Student: The surface to be covered is a face of beta strands and neighbouring loops on a gliding motility-associated C-terminal domain-containing protein from Chitinophagaceae. The binder is a 66-residue minibinder with two helices.

Target: MIRVIGITLVLLASLVYKSSAQEAKMNANQTQVKQRNIMIPNAFTPNGDGVNDVFKLINVSGEQLLELKIFNRWGTIVYSSTDAGEGWDGRYKNAEQPVGVYGYGIRIKYNDGVIETYRGTITLIR

Starting binder: MSRRRRRLRAYREFMDGLYRDFERPMREYRRRYGDGGDPEDLEEYIREYHEKANENFDEFMEVFFD

The two are predicted to dock like this:
């Protein structure tokens, strides 16, 4: 009776410890990913169907958007924002911008105070 | 020629190249699958193409933002 109970408690404690250690290890990895968890889309479809109708940052959680600029193929700024809650709807001066590839420049201040600059392209599809 | 004008010219040449290399596959994809294609498949195709194109884009764009 006592030996069986003791073995059971040790096995249960080992399972809890393994689960807690595995969870802590996973949480440590997820914490690092969560600190740099912002995603920048490569494409959007501003066609009014309610899906991907704006280009915006994904998974913003306390990070500061210092600068977001969108450039057309000729280098004209067609969108500029410091509000991560906003997004570009593919219009400039009340005109729909053509289907194609656009450049972006983005500066983000992360929760640890580090500032990162991201540059790349997005595709506007209709 | 100023640094800004050189940067803009280089940007435009890079973007013209991207348009040429990207625009044709896009039209072929849409011609083959029309508007009935799965939007997620098209976005995945575009994402893979952008990843390849962007391998050099970051270095290029540093001239504009630094």
């Amino acid at each position: 009776m006592i030996r069986v109970i003791g073995i059971t408690l040790v096995l249960l404690a080992s399972l809890v410890y393994k689960s807690s250690a595995q969870e802590a290890k996973m949480n440590a990895n997820q914490t690092q990913v969560k600190q740099r968890n912002i995603m920048i889309p490569n494409a959007f479809t501003p066609n009014g169907d309610g899906v991907n109708d704006v280009f915006k940052l994904i998974n913003v959680s306390g990070e500061q958007l210092l600068e977001l600029k969108i450039f057309n193929r000729w280098g004209t700024i067609v969108y500029s924002s410091t509000d991560a809650g906003e997004g570009w709807d593919g219009r400039y001066k009340n005109a729909e911008q053509p289907v194609g590839v656009y450049g972006y420049g983005i500066r983000i201040k992360y929760n640890d105070g580090v500032i990162e600059t991201y540059r790349g392209t997005i595709t506007l599809i209709r | 020629m100023s640094r800004r004008r050189r940067r803009l010219r280089a940007y435009r040449e890079f973007m013209d190249g991207l348009y040429r290399d990207f625009e044709r596959p896009m039209r072929e994809y849409r011609r083959r699958y029309g508007d009935g294609g799965d939007p997620e498949d098209l976005e995945e195709y575009i994402r893979e193409y952008h990843e390849k194109a962007n391998e050099n884009f970051d270095e290029f764009m540093e001239v504009f933002f630094d």

Tutor: Every structure and outcome here is a computed prediction, with no binding measurement behind it. Each step mutates the template, the best design so far, and is compared with it. The starting binder has no reliable placement on the target.

Student: What do Y11V and D16A do in helix 1?

Tutor: They are expected to hurt. They remove an aromatic ring and a negative charge, but neither version docks convincingly, so contacts cannot say why.

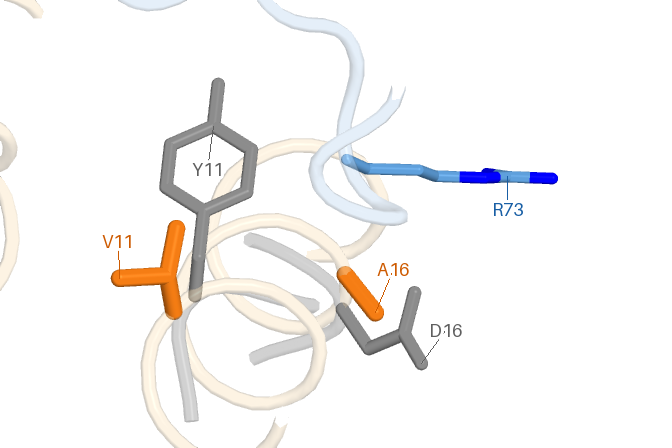
Y11V and D16A near target Arg73, with the old binder laid onto the new pose; old side chains are gray, new ones orange and target residues blue. In every panel, a dashed line is a polar contact in that particular model; the text goes by what most predictions agree on, which may be fewer bonds.

Student: And M15A with E51V?

Tutor: That variant is a poorer predicted binder. Helix 1 gives up a flexible hydrophobic side chain and helix 2 an acid, and the placement stays uncertain.

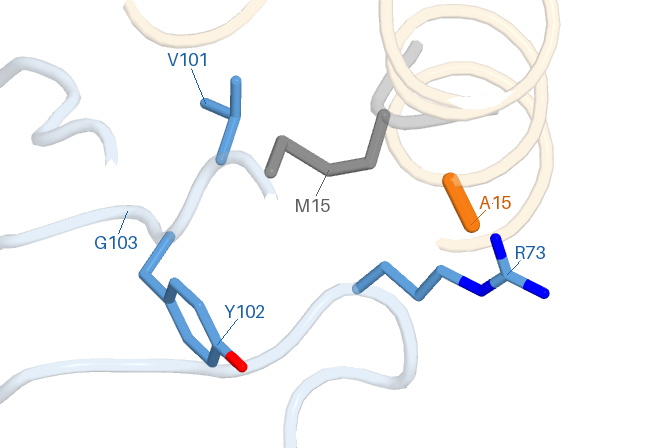
M15A with target Arg73, Val101, Tyr102 and Gly103.

Student: What about Y19R and L42Y, one in each helix?

Tutor: They are predicted to diminish binding. One ring gives way to a positive charge and another replaces a leucine, with no trustworthy interface to interpret.

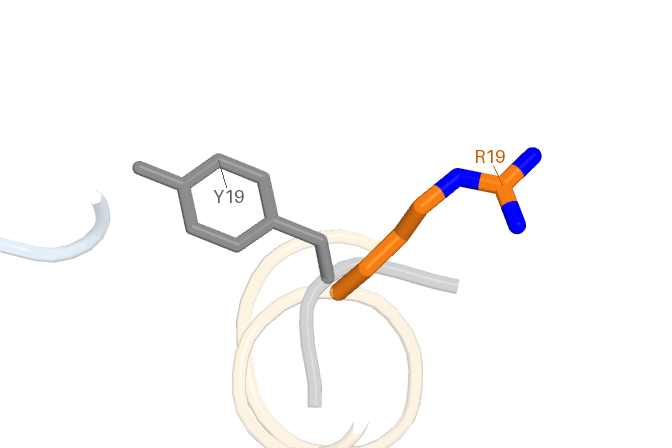
Y19R, with the old binder laid onto the new pose and no target residue close enough to draw.

Student: Y11H with F57P?

Tutor: The pair is predicted to be damaging. Proline may disturb helix 2, since it lacks a backbone NH, but that is a guess without a dependable pose.

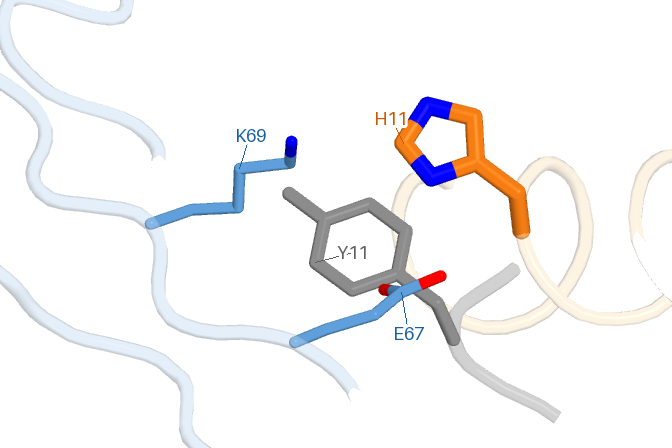
Y11H near target Glu67 and Lys69, with the old binder laid onto the new pose.

Student: How do D58Y and D66N fare?

Tutor: This variant is predicted to bind more weakly. It sheds acids from helix 2 and the tail, and still finds no definite site.

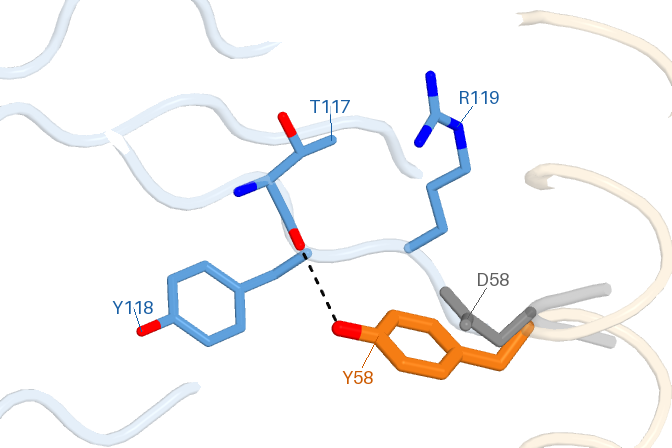
D58Y with target Thr117, Tyr118 and Arg119.

Student: Suppose helix 1 takes Y11Q and M26Q.

Tutor: That is expected to hurt. Amides replace side chains well suited to burial, though the docking is too doubtful to identify a lost contact.

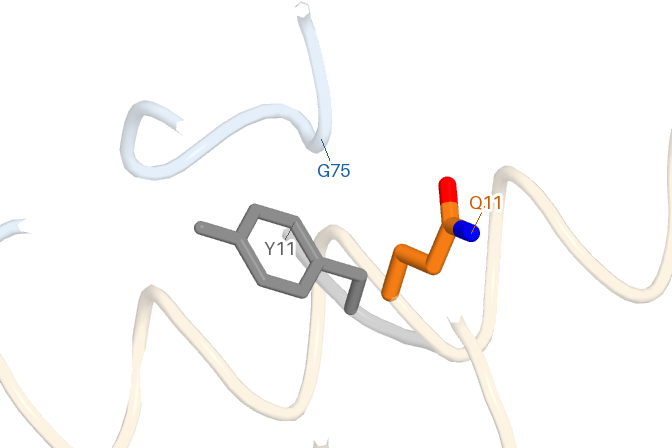
Y11Q near target Gly75, with the old binder laid onto the new pose.

Student: M15Y and H50D?

Tutor: They give a poorer predicted binder. Helix 1 gains a rigid ring and helix 2 an acid, and the unsettled pose offers no explanation.

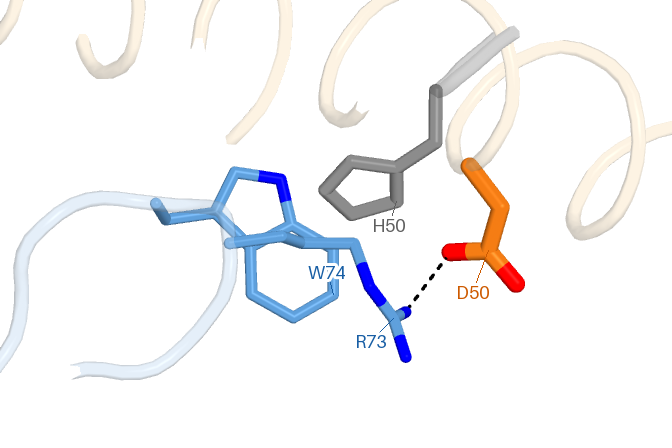
H50D near target Arg73 and Trp74, with the old binder laid onto the new pose.

Student: What of H50T with F65D, both in helix 2?

Tutor: These are predicted to be tolerated, with no real change. Neither design is placed reliably, so this says little about either ring. The starting binder remains the template.

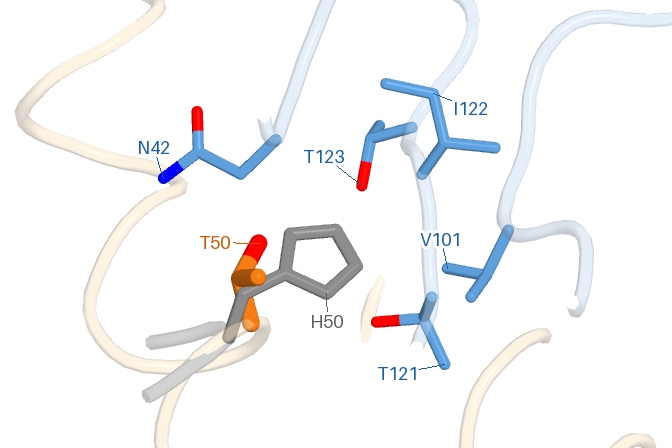
H50T with target Asn42, Val101, Thr121, Ile122 and Thr123.

Student: And E40Q with E48P, in the same helix?

Tutor: They are predicted to boost binding greatly, and this becomes the template. The binder now has a well-defined pose, yet neither new residue keeps hold of the target, so their contacts don't explain it. Losing two negative charges, or reshaping helix 2 with proline, might act indirectly.

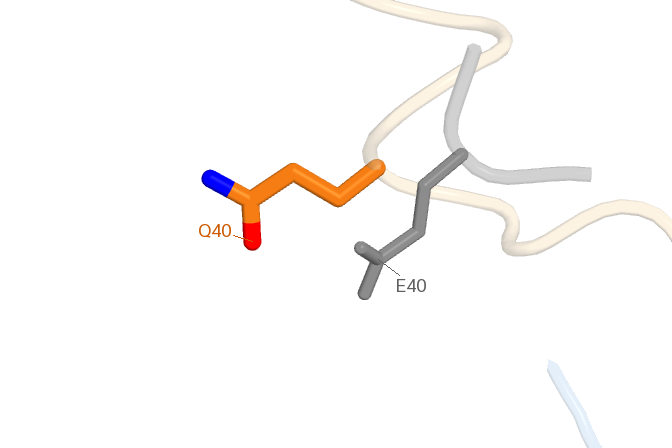
E40Q, with no target residue close enough to draw.

Student: On that template, what do R12F and Y19R do?

Tutor: They are predicted to be severely damaging, and the defined pose disappears. Binder Arg12 lies against target Trp74 and hydrogen-bonds to its backbone, which a phenylalanine side chain cannot do. Binder Tyr19 rests on target Arg73, Gly100 and Val101 and bonds to the Val101 backbone. An arginine there may be repelled by Arg73, but either mutation could be responsible.

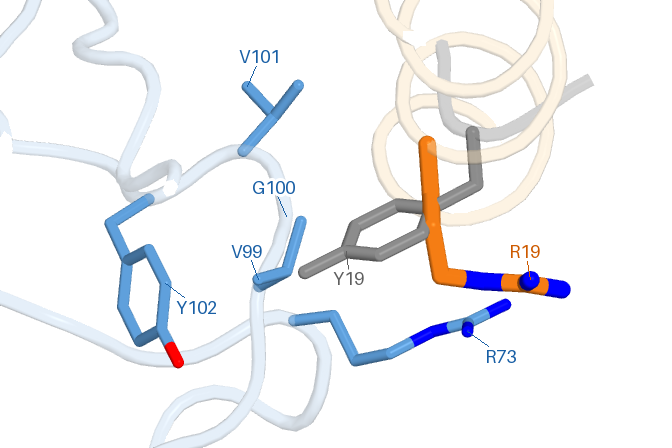
Y19R with target Arg73, Val99, Gly100, Val101 and Tyr102, the variant laid onto the earlier design's pose.

Student: How about Y11L and P39R?

Tutor: The variant is predicted to bind far more weakly, and its placement becomes uncertain. Binder Tyr11 covers the target loop from Arg73 to Gly75 and hydrogen-bonds to the Asn72 backbone, whereas leucine has neither ring nor hydroxyl. In helix 2, the compact Pro39 meets target Asn52, where a long arginine may fit badly.

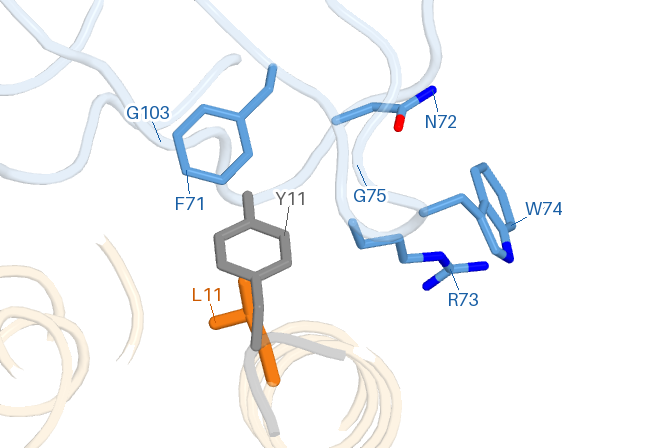
Y11L with target Phe71, Asn72, Arg73, Trp74, Gly75 and Gly103.

Student: What happens with Y19Q and F22L?

Tutor: Together they are predicted to be advantageous, and both are carried forward. Binder Gln19 keeps the tyrosine's contacts and adds a hydrogen bond to target Arg73, plausibly because a neutral amide is a good acceptor for arginine. Binder Leu22 only grazes target Val101 and Thr123, where Phe22 leaned on Val101, but binder Leu18 now reaches Val101 and Thr121. The gain comes despite losses between binder Tyr11 and target Trp74, binder His50 and the target Thr123 backbone, and binder Phe65 and target Glu67.

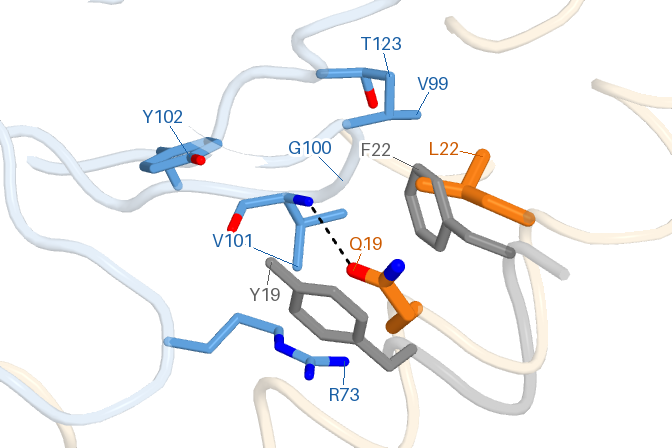
Y19Q and F22L with target Arg73, Val99, Gly100, Val101, Tyr102 and Thr123.

Student: P39N with D58R?

Tutor: These are expected to hurt. Binder Pro39 sits against target Val51 and Asn52, and asparagine retains only Asn52. Binder Asp58 lies along target Arg119, which Arg58 hardly reaches, perhaps because like charges repel. Binder Phe65 regains target Glu67, evidently without making up the difference.

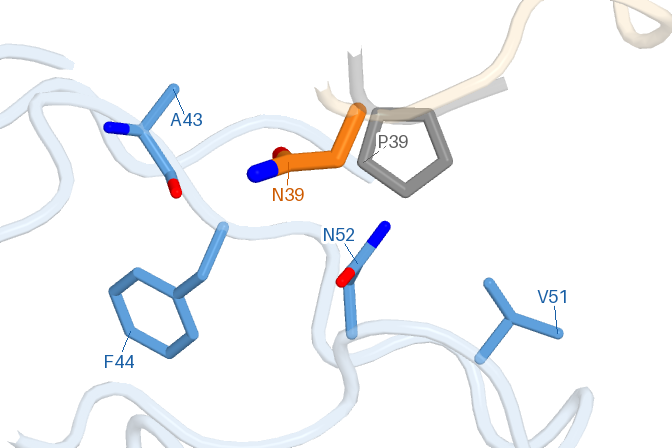
P39N with target Ala43, Phe44, Val51 and Asn52.

Student: What if helix 2 takes E43A and R47A?

Tutor: That is predicted to be tolerated, leaving things about level, and the template stays. Binder Ala43 has a backbone hydrogen bond to target Asn42 in place of the glutamate's packing. Position 47 just brushes Asn42 either way. Neither long side chain seems essential.

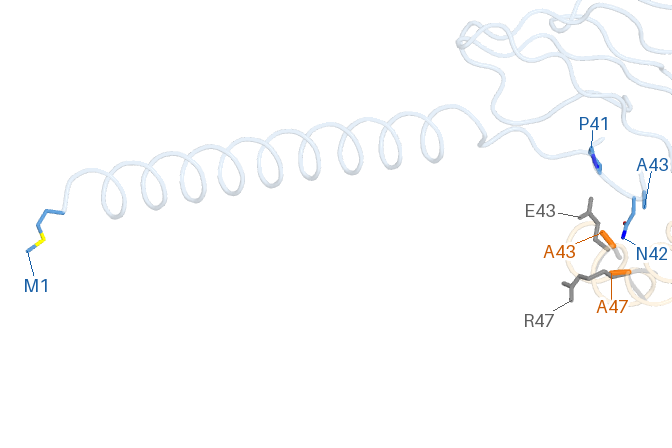
E43A and R47A with target Met1, Pro41, Asn42 and Ala43.

Student: And E51D with E62Y?

Tutor: The result is a poorer predicted binder. Binder position 51 has no lasting contact with either acid. Tyr62 presses on target Arg119, which Glu62 only skims, but binder Phe65 loses target Phe71. That lost aromatic contact, or the missing negative charge near Arg119, may outweigh the new packing.

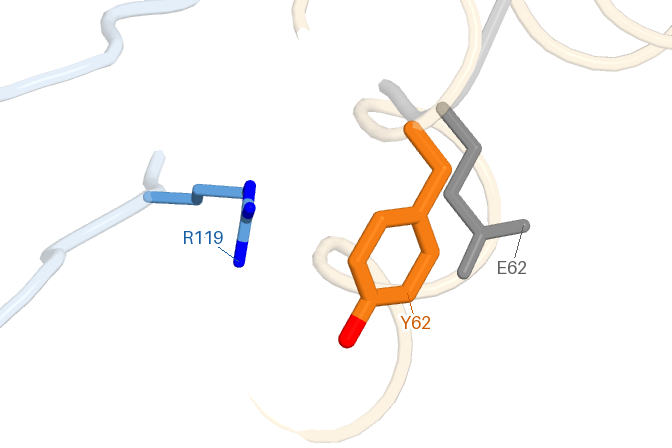
E62Y with target Arg119.

Student: What do Y49F and E51R bring?

Tutor: They are predicted to boost binding, and this is the new template. Binder Tyr49 has no persistent contact, while Phe49 settles against target Val101, probably because a ring without a hydroxyl suits that nonpolar spot. Binder Leu22 closes onto target Gly100 and Val101, and Gln19 adds a bond to the target Val99 backbone. Binder Asp16 loses its salt bridge to target Arg73, and Leu18 leaves target Thr121. Arg51 holds nothing on the target, though its charge could still contribute.

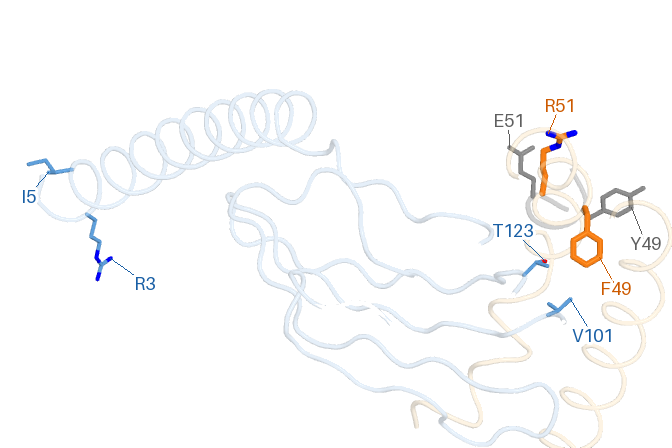
Y49F and E51R with target Arg3, Ile5, Val101 and Thr123.

Student: How do E43K and I46L compare?

Tutor: They are predicted to be tolerated, with no net gain, so they are not kept. Binder Lys43 preserves the contacts with target Asn42 and adds a hydrogen bond to Asn52. Leu46 keeps target Thr123 but loses the isoleucine's contact with Asn42, and binder Arg30 loses its bond to the target Arg126 backbone. These changes may cancel.

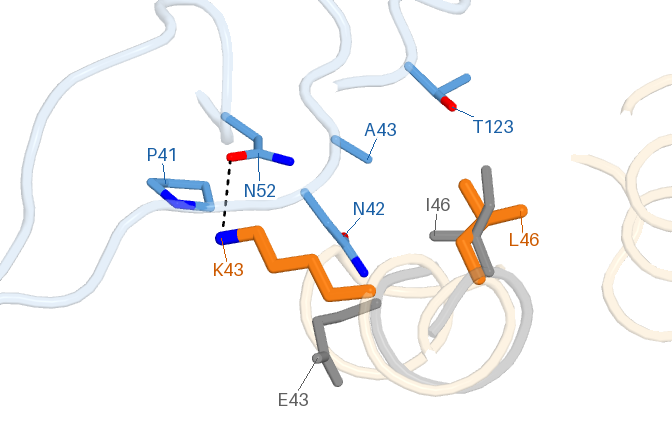
E43K and I46L with target Pro41, Asn42, Ala43, Asn52 and Thr123.

Student: What about P39A and H50T?

Tutor: They are predicted to diminish binding. Binder His50 spans target Asn42 and the strand from Thr121 to Thr123, bonding to both threonines and to the backbone of Asn42 and Thr121. The shorter threonine reaches only Asn42. Binder Ala39 also loses target Val51, so the cost may be shared. H50T looked harmless in the earlier pair, but that template had no defined interface to lose.

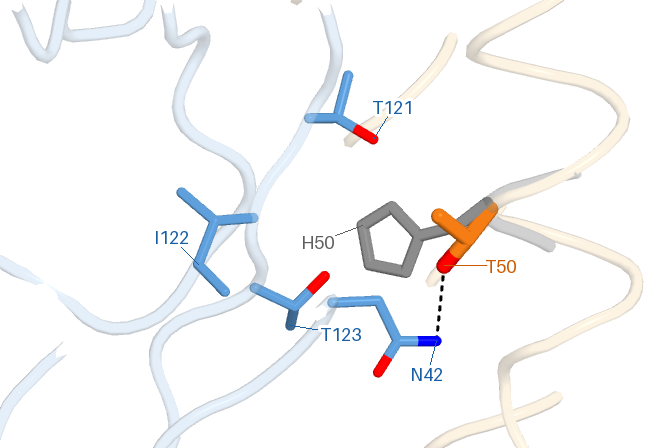
H50T with target Asn42, Thr121, Ile122 and Thr123.

Student: And N54S with D58A?

Tutor: That pair is expected to hurt badly. Binder Asn54 lies over target Gly120 and hydrogen-bonds to the backbone and side chain of Thr121. Serine, apparently too short, loses all of this. Ala58 still touches target Arg119 but offers no opposite charge. Binder Leu22 also slips off target Gly100, and Phe49 off Val101, suggesting a wider loosening.

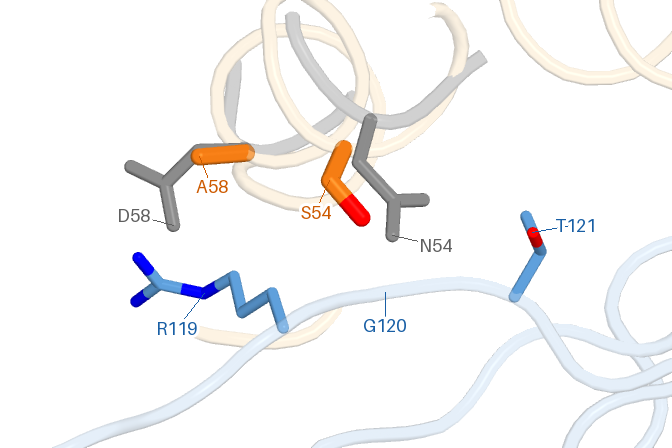
N54S and D58A with target Arg119, Gly120 and Thr121.

Student: Which design comes out best?

Tutor: The one carrying E40Q, E48P, Y19Q, F22L, Y49F and E51R. It is a far better predicted binder than the start, with a confidently modelled interface. The mutations arrive in pairs, so none earns credit alone.

Final binder: MSRRRRRLRAYREFMDGLQRDLERPMREYRRRYGDGGDPQDLEEYIRPFHRKANENFDEFMEVFFD

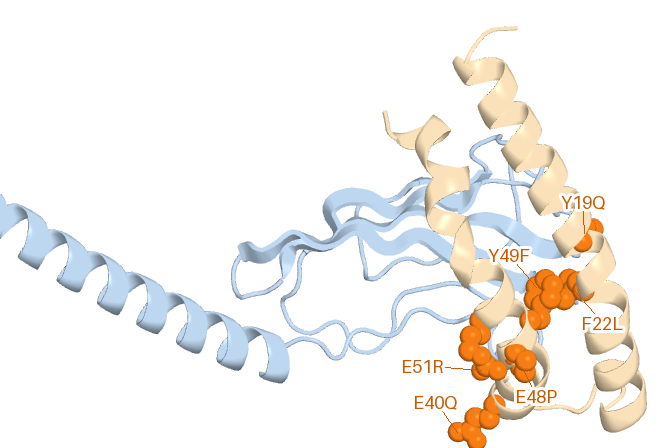
The whole final complex, with the target pale blue, the binder pale orange and side chains that differ from the start as orange spheres.

Student: So what does this target want from a binder?

Tutor: The predictions favor nonpolar side chains around target Val101, supplied by binder Met15, Leu18, Leu22 and Phe49, along with a neutral amide at binder position 19. The target loop from Asn72 to Gly75 suits side chains that both pack and hydrogen-bond, as binder Tyr11 and Arg12 do. The strand around target Thr121 calls for polar groups with enough reach, here binder His50 and Asn54.

At one end, binder Phe57, Met61, Phe64 and Phe65 cover the area around target Phe71 and Arg119, with Asp58 beside that arginine. At the other, binder Met26, Arg30 and Leu42 meet target Ile125, and Pro39 fits against target Val51. Binder positions 43 and 47 look permissive, while Gln40 and Pro48 are worth keeping together despite their lack of contacts.

The predictions argue against shortening binder residues 50 and 54, replacing Tyr11 or Pro39, or putting arginine at 19 or 58, where it would face one of the target's own arginines.